Biochemist: The starting design is an 83-residue minibinder against the protein ApaG.

Target: MYRAVTRQIEVLVEPEFLPERSSPEKQQFFWAYSITIVNGGPDSVQLKTRHWVITDGFGQQQEVRGEGVVGEQPVIGPGERYEYTSGVPLTTSSGFMTGSYQMVTEDGEAFDLAIPLFSLDSPDIRRTLN

Starting binder: RDVEVIAASYRASPDRLEITVAYRARDPRLAGPAGSDEVLAAAREALGLEPDPDGRRYELLHVEMRRMSDDEARAVFHLRRRR

Predicted structure:
């Protein structure tokens, strides 16, 4: 479980390696990760855009930008939460992800909600032969 | 592993393809990343897009998924054209 907090808003990320979607012999590694956004602050916020930075085991980066998540720009009220899942492939057995959401308050103030840096790790590095 | 597409759309640029799909699936795997390749295949078929089962034309960068009810879900696939 990874956690970041911005303006009393928590972003929780829990990654999971999916061996059934992976083929280490073909350099195909796939993770699911669940995301929970918990608004512990006094104001409603709306998720407008998101930005992901995905780094593989060689240090090569991919960026994903877009409006909303899952086709929505949810409004998250005080004490409310919003959950969704994501999937990400890498060609390496490990890597990292980070990013941000651009949020807007009821008063129209924009701010960045940090996504925690989290590792993508896999157990396939066990080898009996070298 | 039944995926019934309710609605789908896509947005393409020279190097990116974004596919949005709303669908029904009773198997919980199909509402999450473990089953996302089947959902993508169903969405491509519903949109009349050419199949890409080996990922030779597009590589998946990221998928976002959310269960909306017991049997309804949404997914957004972010793909990059291979050159």
């Amino acid at each position: 479980m990874y956690r970041a907090v911005t303006r009393q808003i928590e972003v929780l990320v829990e990654p999971e390696f999916l061996p059934e979607r992976s083929s280490p012999e073909k350099q195909q590694f796939f993770w699911a990760y669940s995301i929970t956004i918990v608004n512990g602050g006094p104001d409603s916020v709306q998720l407008k855009t998101r930005h992901w930075v995905i780094t593989d085991g060689f240090g090569q980066q991919q960026e994903v930008r877009g409006e909303g998540v899952v086709g929505e720009q949810p409004v998250i009220g005080p004490g409310e939460r919003y959950e969704y899942t994501s999937g990400v492939p890498l060609t390496t057995s490990s890597g990292f992800m980070t990013g941000s959401y651009q949020m807007v308050t009821e008063d129209g103030e924009a701010f960045d909600l940090a996504i925690p840096l989290f590792s993508l790790d896999s157990p396939d590095i066990r080898r009996t032969l070298n | 592993r039944d995926v019934e597409v309710i609605a789908a759309s896509y947005r393409a640029s020279p190097d990116r393809l974004e596919i949005t799909v709303a669908y029904r699936a009773r198997d919980p795997r199909l509402a999450g990343p473990a089953g996302s390749d089947e959902v993508l295949a169903a969405a491509r078929e519903a949109l009349g897009l050419e199949p890409d089962p080996d990922g030779r034309r597009y590589e998946l960068l990221h998928v976002e998924m959310r269960r909306m009810s017991d049997d309804e879900a949404r997914a957004v696939f972010h793909l990059r054209r291979r050159r």

How does it sit?

Structural biologist: The binder's third strand pairs with a target strand, backbone to backbone, at target T85 and G87. Its third and fourth strands reach across to target R50, V64 and V70, while a loop and the first helix meet target R21. Every structure and outcome here reflects a computed view of the interface rather than a laboratory measurement. Each design is compared with its parent, the best design so far.

Biochemist: Were the binder to carry L60K, how would it fare?

Structural biologist: Likely far worse than the parent. Binder L60, on the third strand, rests against target P89. With lysine there is no reliable pose to inspect, though a charge may be unwelcome beside that nonpolar ring.

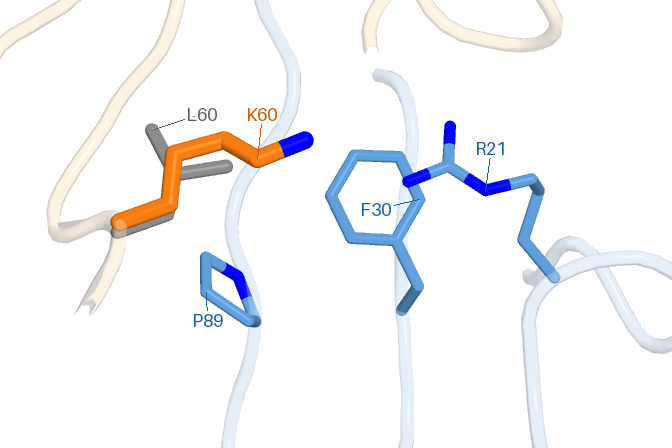
L60K near target R21, F30 and P89, with the old side chain gray, the new one orange and target residues blue. The close-ups each come from a single predicted structure, whose polar contacts are dashed; a bond that most other predictions lack is treated as absent in the text.

Biochemist: Does R66I give better affinity?

Structural biologist: No, predicted affinity is poorer. Binder R66, further along that strand, lies against target V70, Y82 and Y84 and hydrogen-bonds to the backbone of E83. Isoleucine keeps the packing but has no side-chain donor, so the missing bond is a plausible cause.

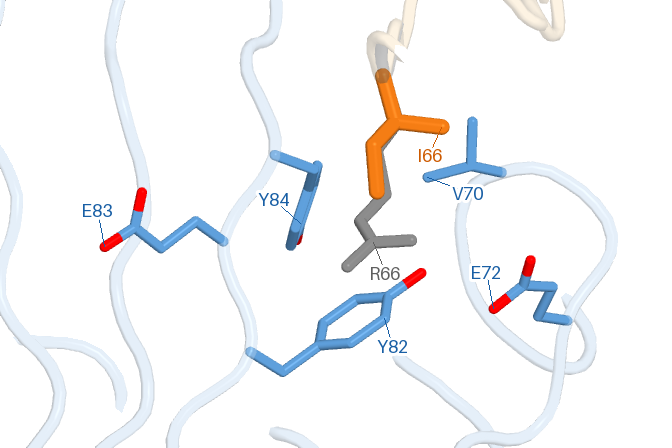
R66I with target V70, Y82, E83 and Y84.

Biochemist: How does R29V+P33Y+L61I look for binding?

Structural biologist: Poor; predicted binding deteriorates. Binder loop position 29 makes no lasting contact either way, and I61 meets target Q62 as leucine does. Tyrosine keeps the hold of binder loop residue P33 on target R21, A32 and T85 through G87, adding F30 and a bond to the S86 backbone. However, packing on target R21, W52 and Y84 is lost elsewhere. No single edit can be blamed.

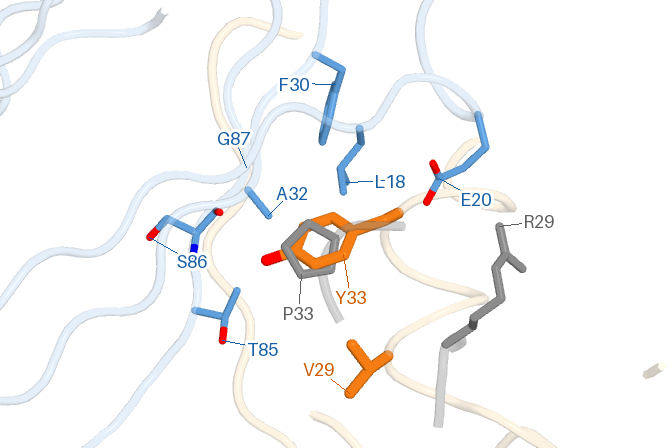
P33Y and R29V, with target F30, A32, T85, S86 and G87.

Biochemist: How would a binder with V76Y fare?

Structural biologist: Likely on par with the parent. On the fourth strand, tyrosine keeps valine's contact with target V70 and reaches R50. But binder H78 loses its bond to R50, and packing on target P89 and Y33 slips, so gains and losses may cancel.

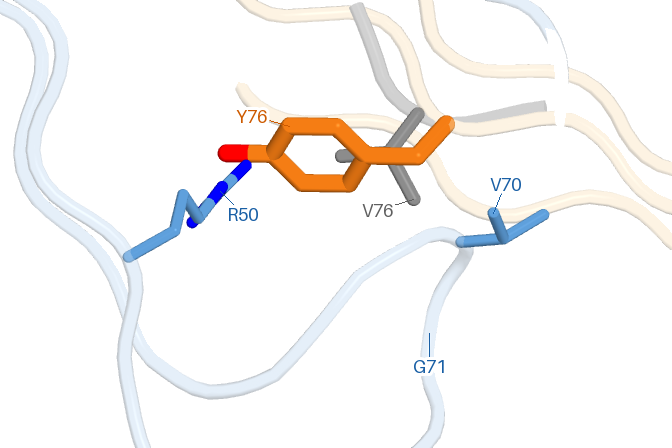
V76Y with target R50, V70 and G71.

Biochemist: Does L61Q improve affinity?

Structural biologist: No, it is predicted to be about equal. Binder L61 leans on target Q62; glutamine hydrogen-bonds to it instead and packs against V64. This third-strand position seems to accept either greasy or neutral polar chemistry.

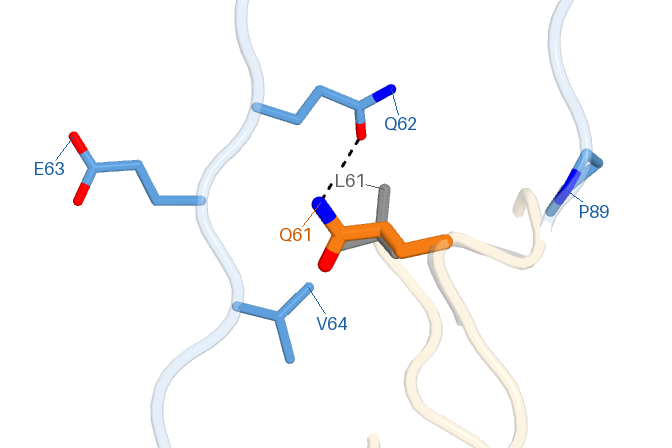
L61Q with target Q62, E63 and V64.

Biochemist: What is the outlook for P33W+S36Y+M65H?

Structural biologist: Poor, with weaker modelled binding. Tryptophan adds contact with target L18 and F30, but the loop's backbone bond to R21 goes. In the binder's helix, Y36 trades serine's bond to R21 for packing on R21 and F30. H65 preserves the strand pairing with target T85. The altered grip on R21 is a suspect, though the edits cannot be separated.

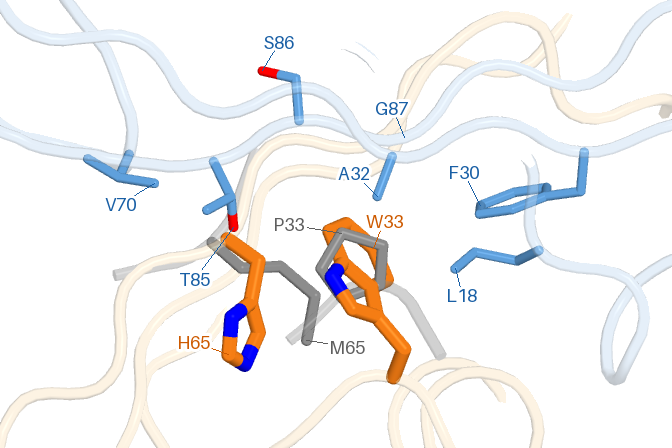
P33W and M65H, with target L18, F30, A32 and T85.

Biochemist: And were it to carry P33N alone?

Structural biologist: Likely far worse than the parent, with no dependable placement on the target. Proline stiffens the binder's loop and lays a nonpolar ring against target A32 and T85 through G87. Flexible, polar asparagine probably does neither job well.

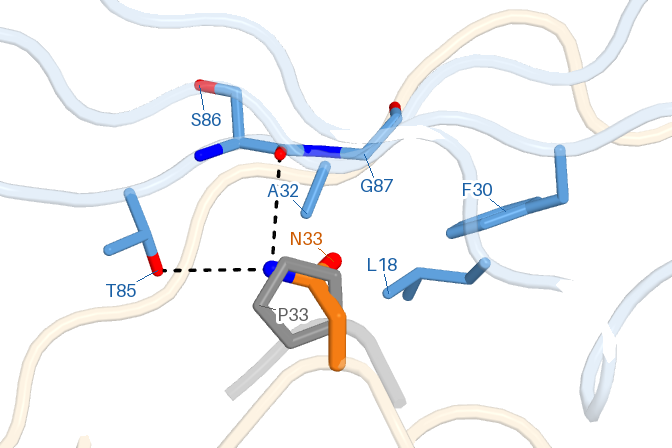
P33N with target A32, T85, S86 and G87.

Biochemist: Does A75G raise affinity?

Structural biologist: No, computed affinity is about the same. This fourth-strand position only grazes target V70 with either residue, so the methyl group apparently adds little to the interface.

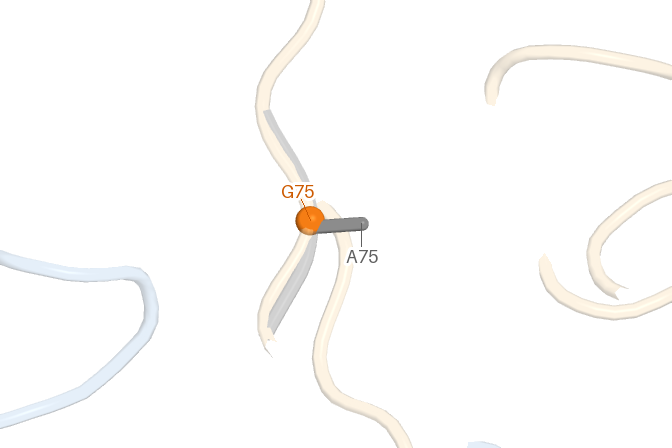
A75G, with no target residue close enough to draw.

Biochemist: How does L60T+L61M+E64R look?

Structural biologist: Very poor; predicted binding falls sharply, and no pose can be trusted. In the parent, binder L60 and L61 touch target P89 and Q62. Binder E64 forms a salt bridge with target R50, bonds to the V70 backbone and packs on Y84. Arginine there could repel R50, but the other edits may also contribute.

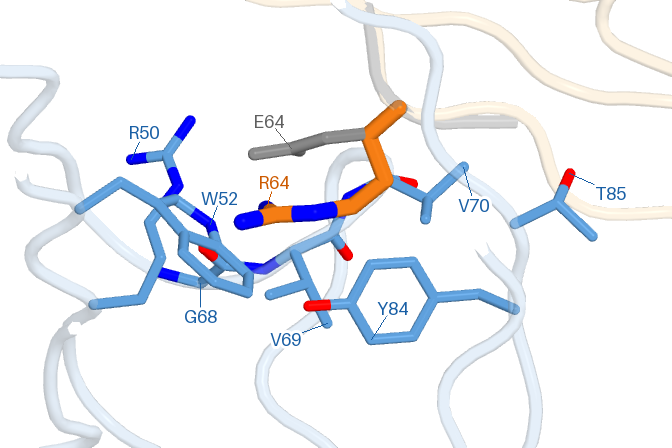
E64R laid onto the parent's pose, with target R50, V70 and Y84.

Biochemist: How would the binder fare with M65F+R66V+R74F?

Structural biologist: Likely far worse, and the model cannot place it with confidence. Binder M65 pairs with target T85 in the parent. Valine cannot supply R66's bond to the target E83 backbone, nor phenylalanine the salt bridge from fourth-strand R74 to target E72. Losing these polar links together may matter.

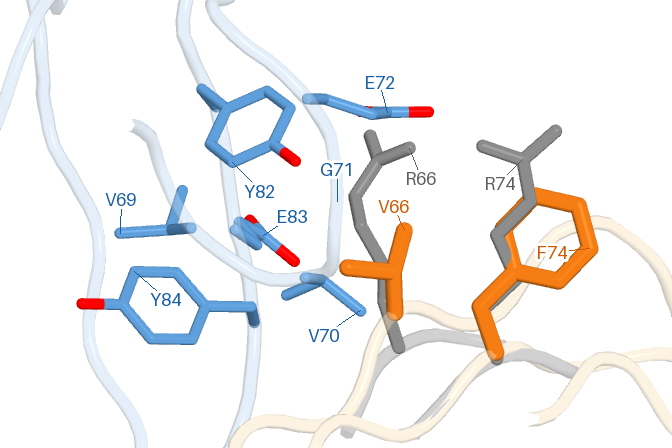
R66V and R74F laid onto the parent's pose, with target V70, E72, Y82, E83 and Y84.

Biochemist: Does V63L+E64F+R74F give better affinity?

Structural biologist: No, predicted affinity is much poorer, again without a convincing pose. Binder V63 pairs with and packs against target G87, where leucine might fit differently. The phenylalanines remove the charges that meet target R50 and E72. I suspect those salt bridges matter, but nothing isolates them.

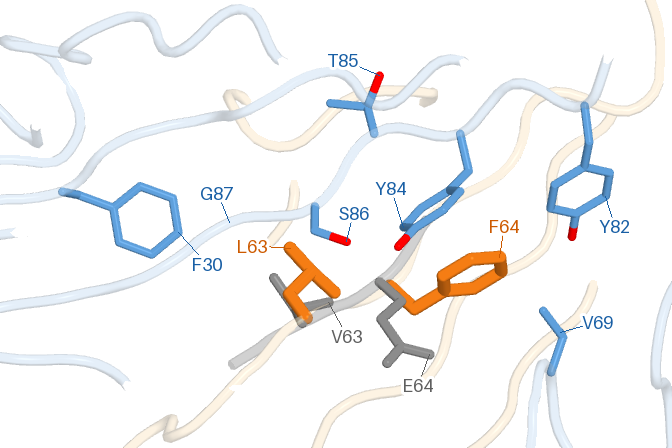
E64F and V63L, with target V69, Y84, S86 and G87.

Biochemist: How does R66K look for binding?

Structural biologist: Unremarkable, with predicted binding unchanged. Lysine keeps both the packing on target V70, Y82 and Y84 and the bond to the E83 backbone. Taken with isoleucine's result, that suggests the position wants a long chain tipped with a donor.

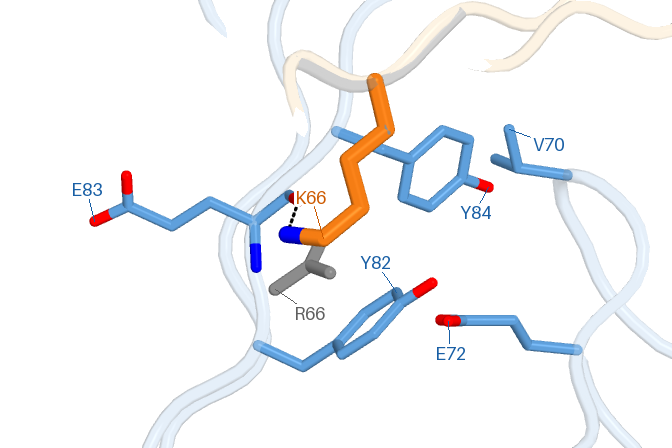
R66K with target V70, Y82, E83 and Y84.

Biochemist: Were the binder to carry H78Y, how would it do?

Structural biologist: Likely better than the parent. Binder H78, on the fourth strand, hydrogen-bonds to target R50 and touches V64. Tyrosine does the same and also packs against R50, which may explain the gain. This design becomes the parent.

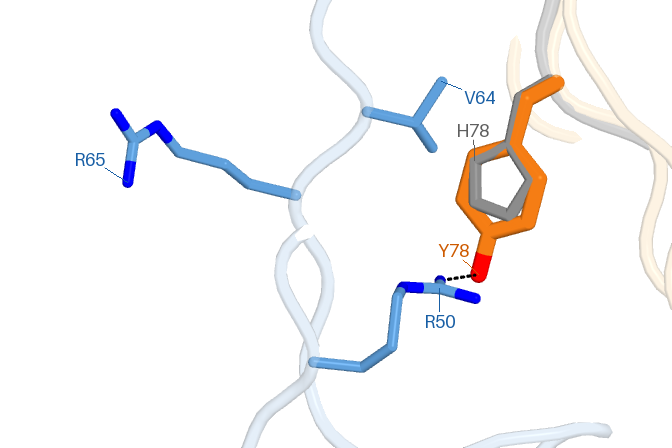
H78Y with target R50, V64 and R65.

Biochemist: Does Y78D improve on that affinity?

Structural biologist: Yes, the prediction is for better affinity. Aspartate gives up the ring's packing on target R50 for a salt bridge, while still touching V64. Binder E18, on the second strand, now also forms a salt bridge with R50, and binder E64 packs against it. Both substitutions seem to engage this arginine more fully, with charge serving better than bulk. D78 is carried forward.

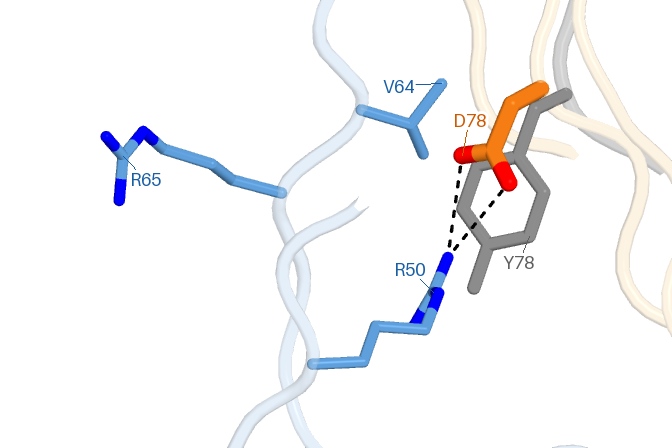
Y78D with target R50, V64 and R65.

Biochemist: What about R44F+E59R+M68E for binding?

Structural biologist: Promising: modelled binding improves, though the contacts do not explain why. Binder position 44, in the helix, makes no steady contact before or after, and third-strand R59 only brushes target Q62. Loop residue E68 puts a like charge near target E72, which methionine scarcely touches. Binder R74 gains packing on E72, while binder R66 loses a salt bridge it makes there in the parent. All three edits pass together into the new parent.

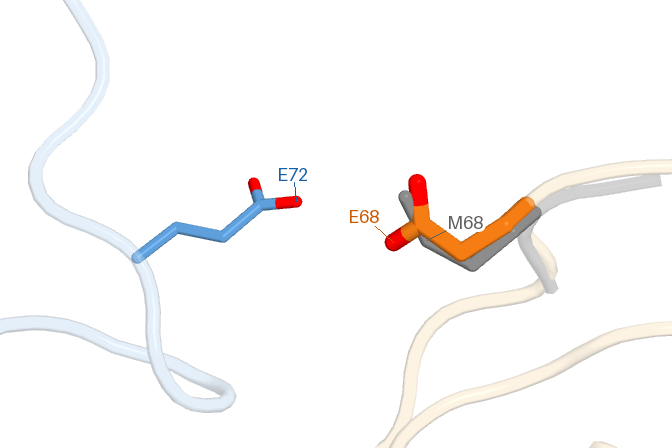
M68E with target E72.

Biochemist: How would a binder carrying H62W fare?

Structural biologist: Likely worse than the parent. Binder H62, on the third strand, hydrogen-bonds to target Y33 and nestles against Y33 and W52. Tryptophan abandons these for R50 and V64. The salt bridge from binder E18 to R50 also goes, as does binder R16's bond to the target E63 backbone. The larger ring probably cannot occupy histidine's niche.

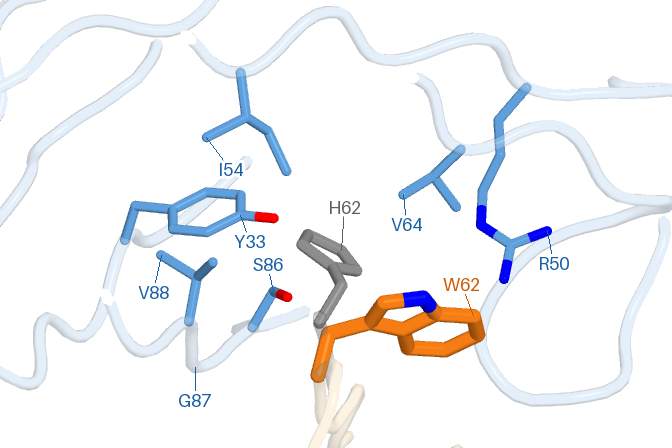
H62W with target Y33, R50 and V64.

Biochemist: Does A22L+A34E+M65F give better affinity?

Structural biologist: No, it is expected to be poorer. Binder position 22, on the second strand, stays out of steady contact. Loop residue E34 packs on target L18, which alanine only skims, but nears the like charge of E20. F65 keeps the strand pairing with target T85 yet loses a further backbone bond to it. Salt bridges gained with target R21 and E72 evidently do not compensate.

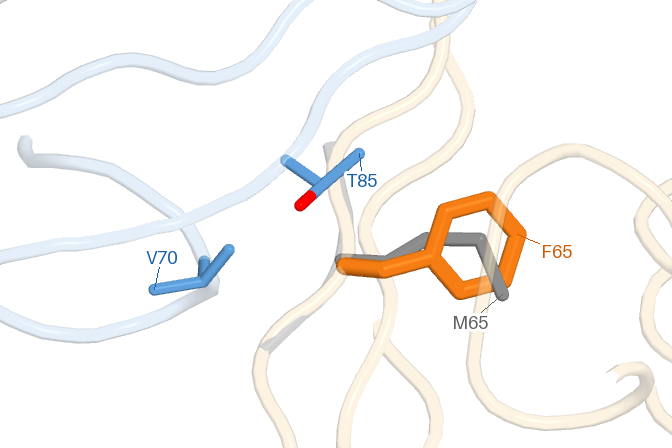
M65F with target V70 and T85.

Biochemist: How does A34E look by itself?

Structural biologist: Unremarkable; predicted binding holds level. Glutamate again packs on target L18, this time without the close approach to E20. The preceding loss therefore probably involves A22L, M65F or the combination.

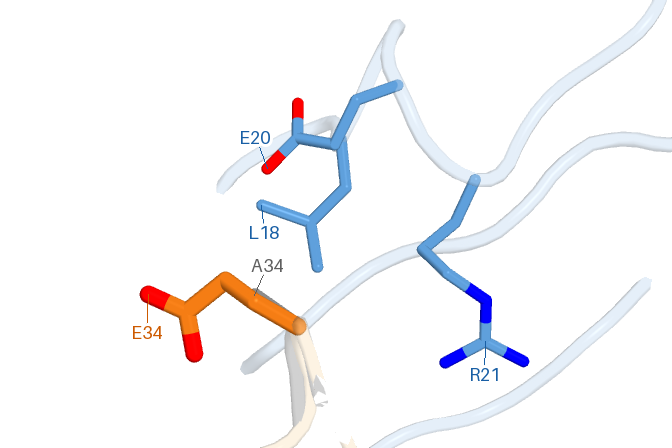
A34E with target L18, E20 and R21.

Biochemist: Which design is best overall?

Structural biologist: The one carrying R44F+E59R+M68E+H78D relative to the start. It is predicted to bind far better than the starting design, with a confidently modelled interface.

Final binder: RDVEVIAASYRASPDRLEITVAYRARDPRLAGPAGSDEVLAAAFEALGLEPDPDGRRYRLLHVEMRRESDDEARAVFDLRRRR

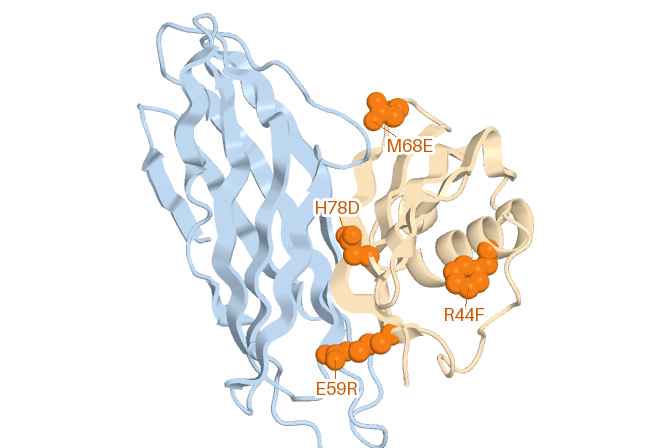
The final complex, with the target pale blue, the binder pale orange and side chains that differ from the start as orange spheres.

Biochemist: So what does this target want from a binder?

Structural biologist: The predictions favor a strand paired with target T85 and G87 through binder positions 65 and 63, and acidic side chains around target R50. The clearest evidence is for aspartate at binder 78, which is joined by E18 and E64. On the binder they also favor proline at 33, leucine over lysine at 60, histidine over tryptophan at 62, and arginine or lysine at 66. Binder R74 facing target E72 seems worth keeping, though its replacement appears only alongside other edits. There is some latitude at binder 34, 61, 75 and 76.

The predictions argue against asparagine at 33, a purely greasy side chain at 66 and, less certainly, removing the acid at 64. Extra aromatic contact does not reliably help, especially when it displaces existing hydrogen bonds or salt bridges.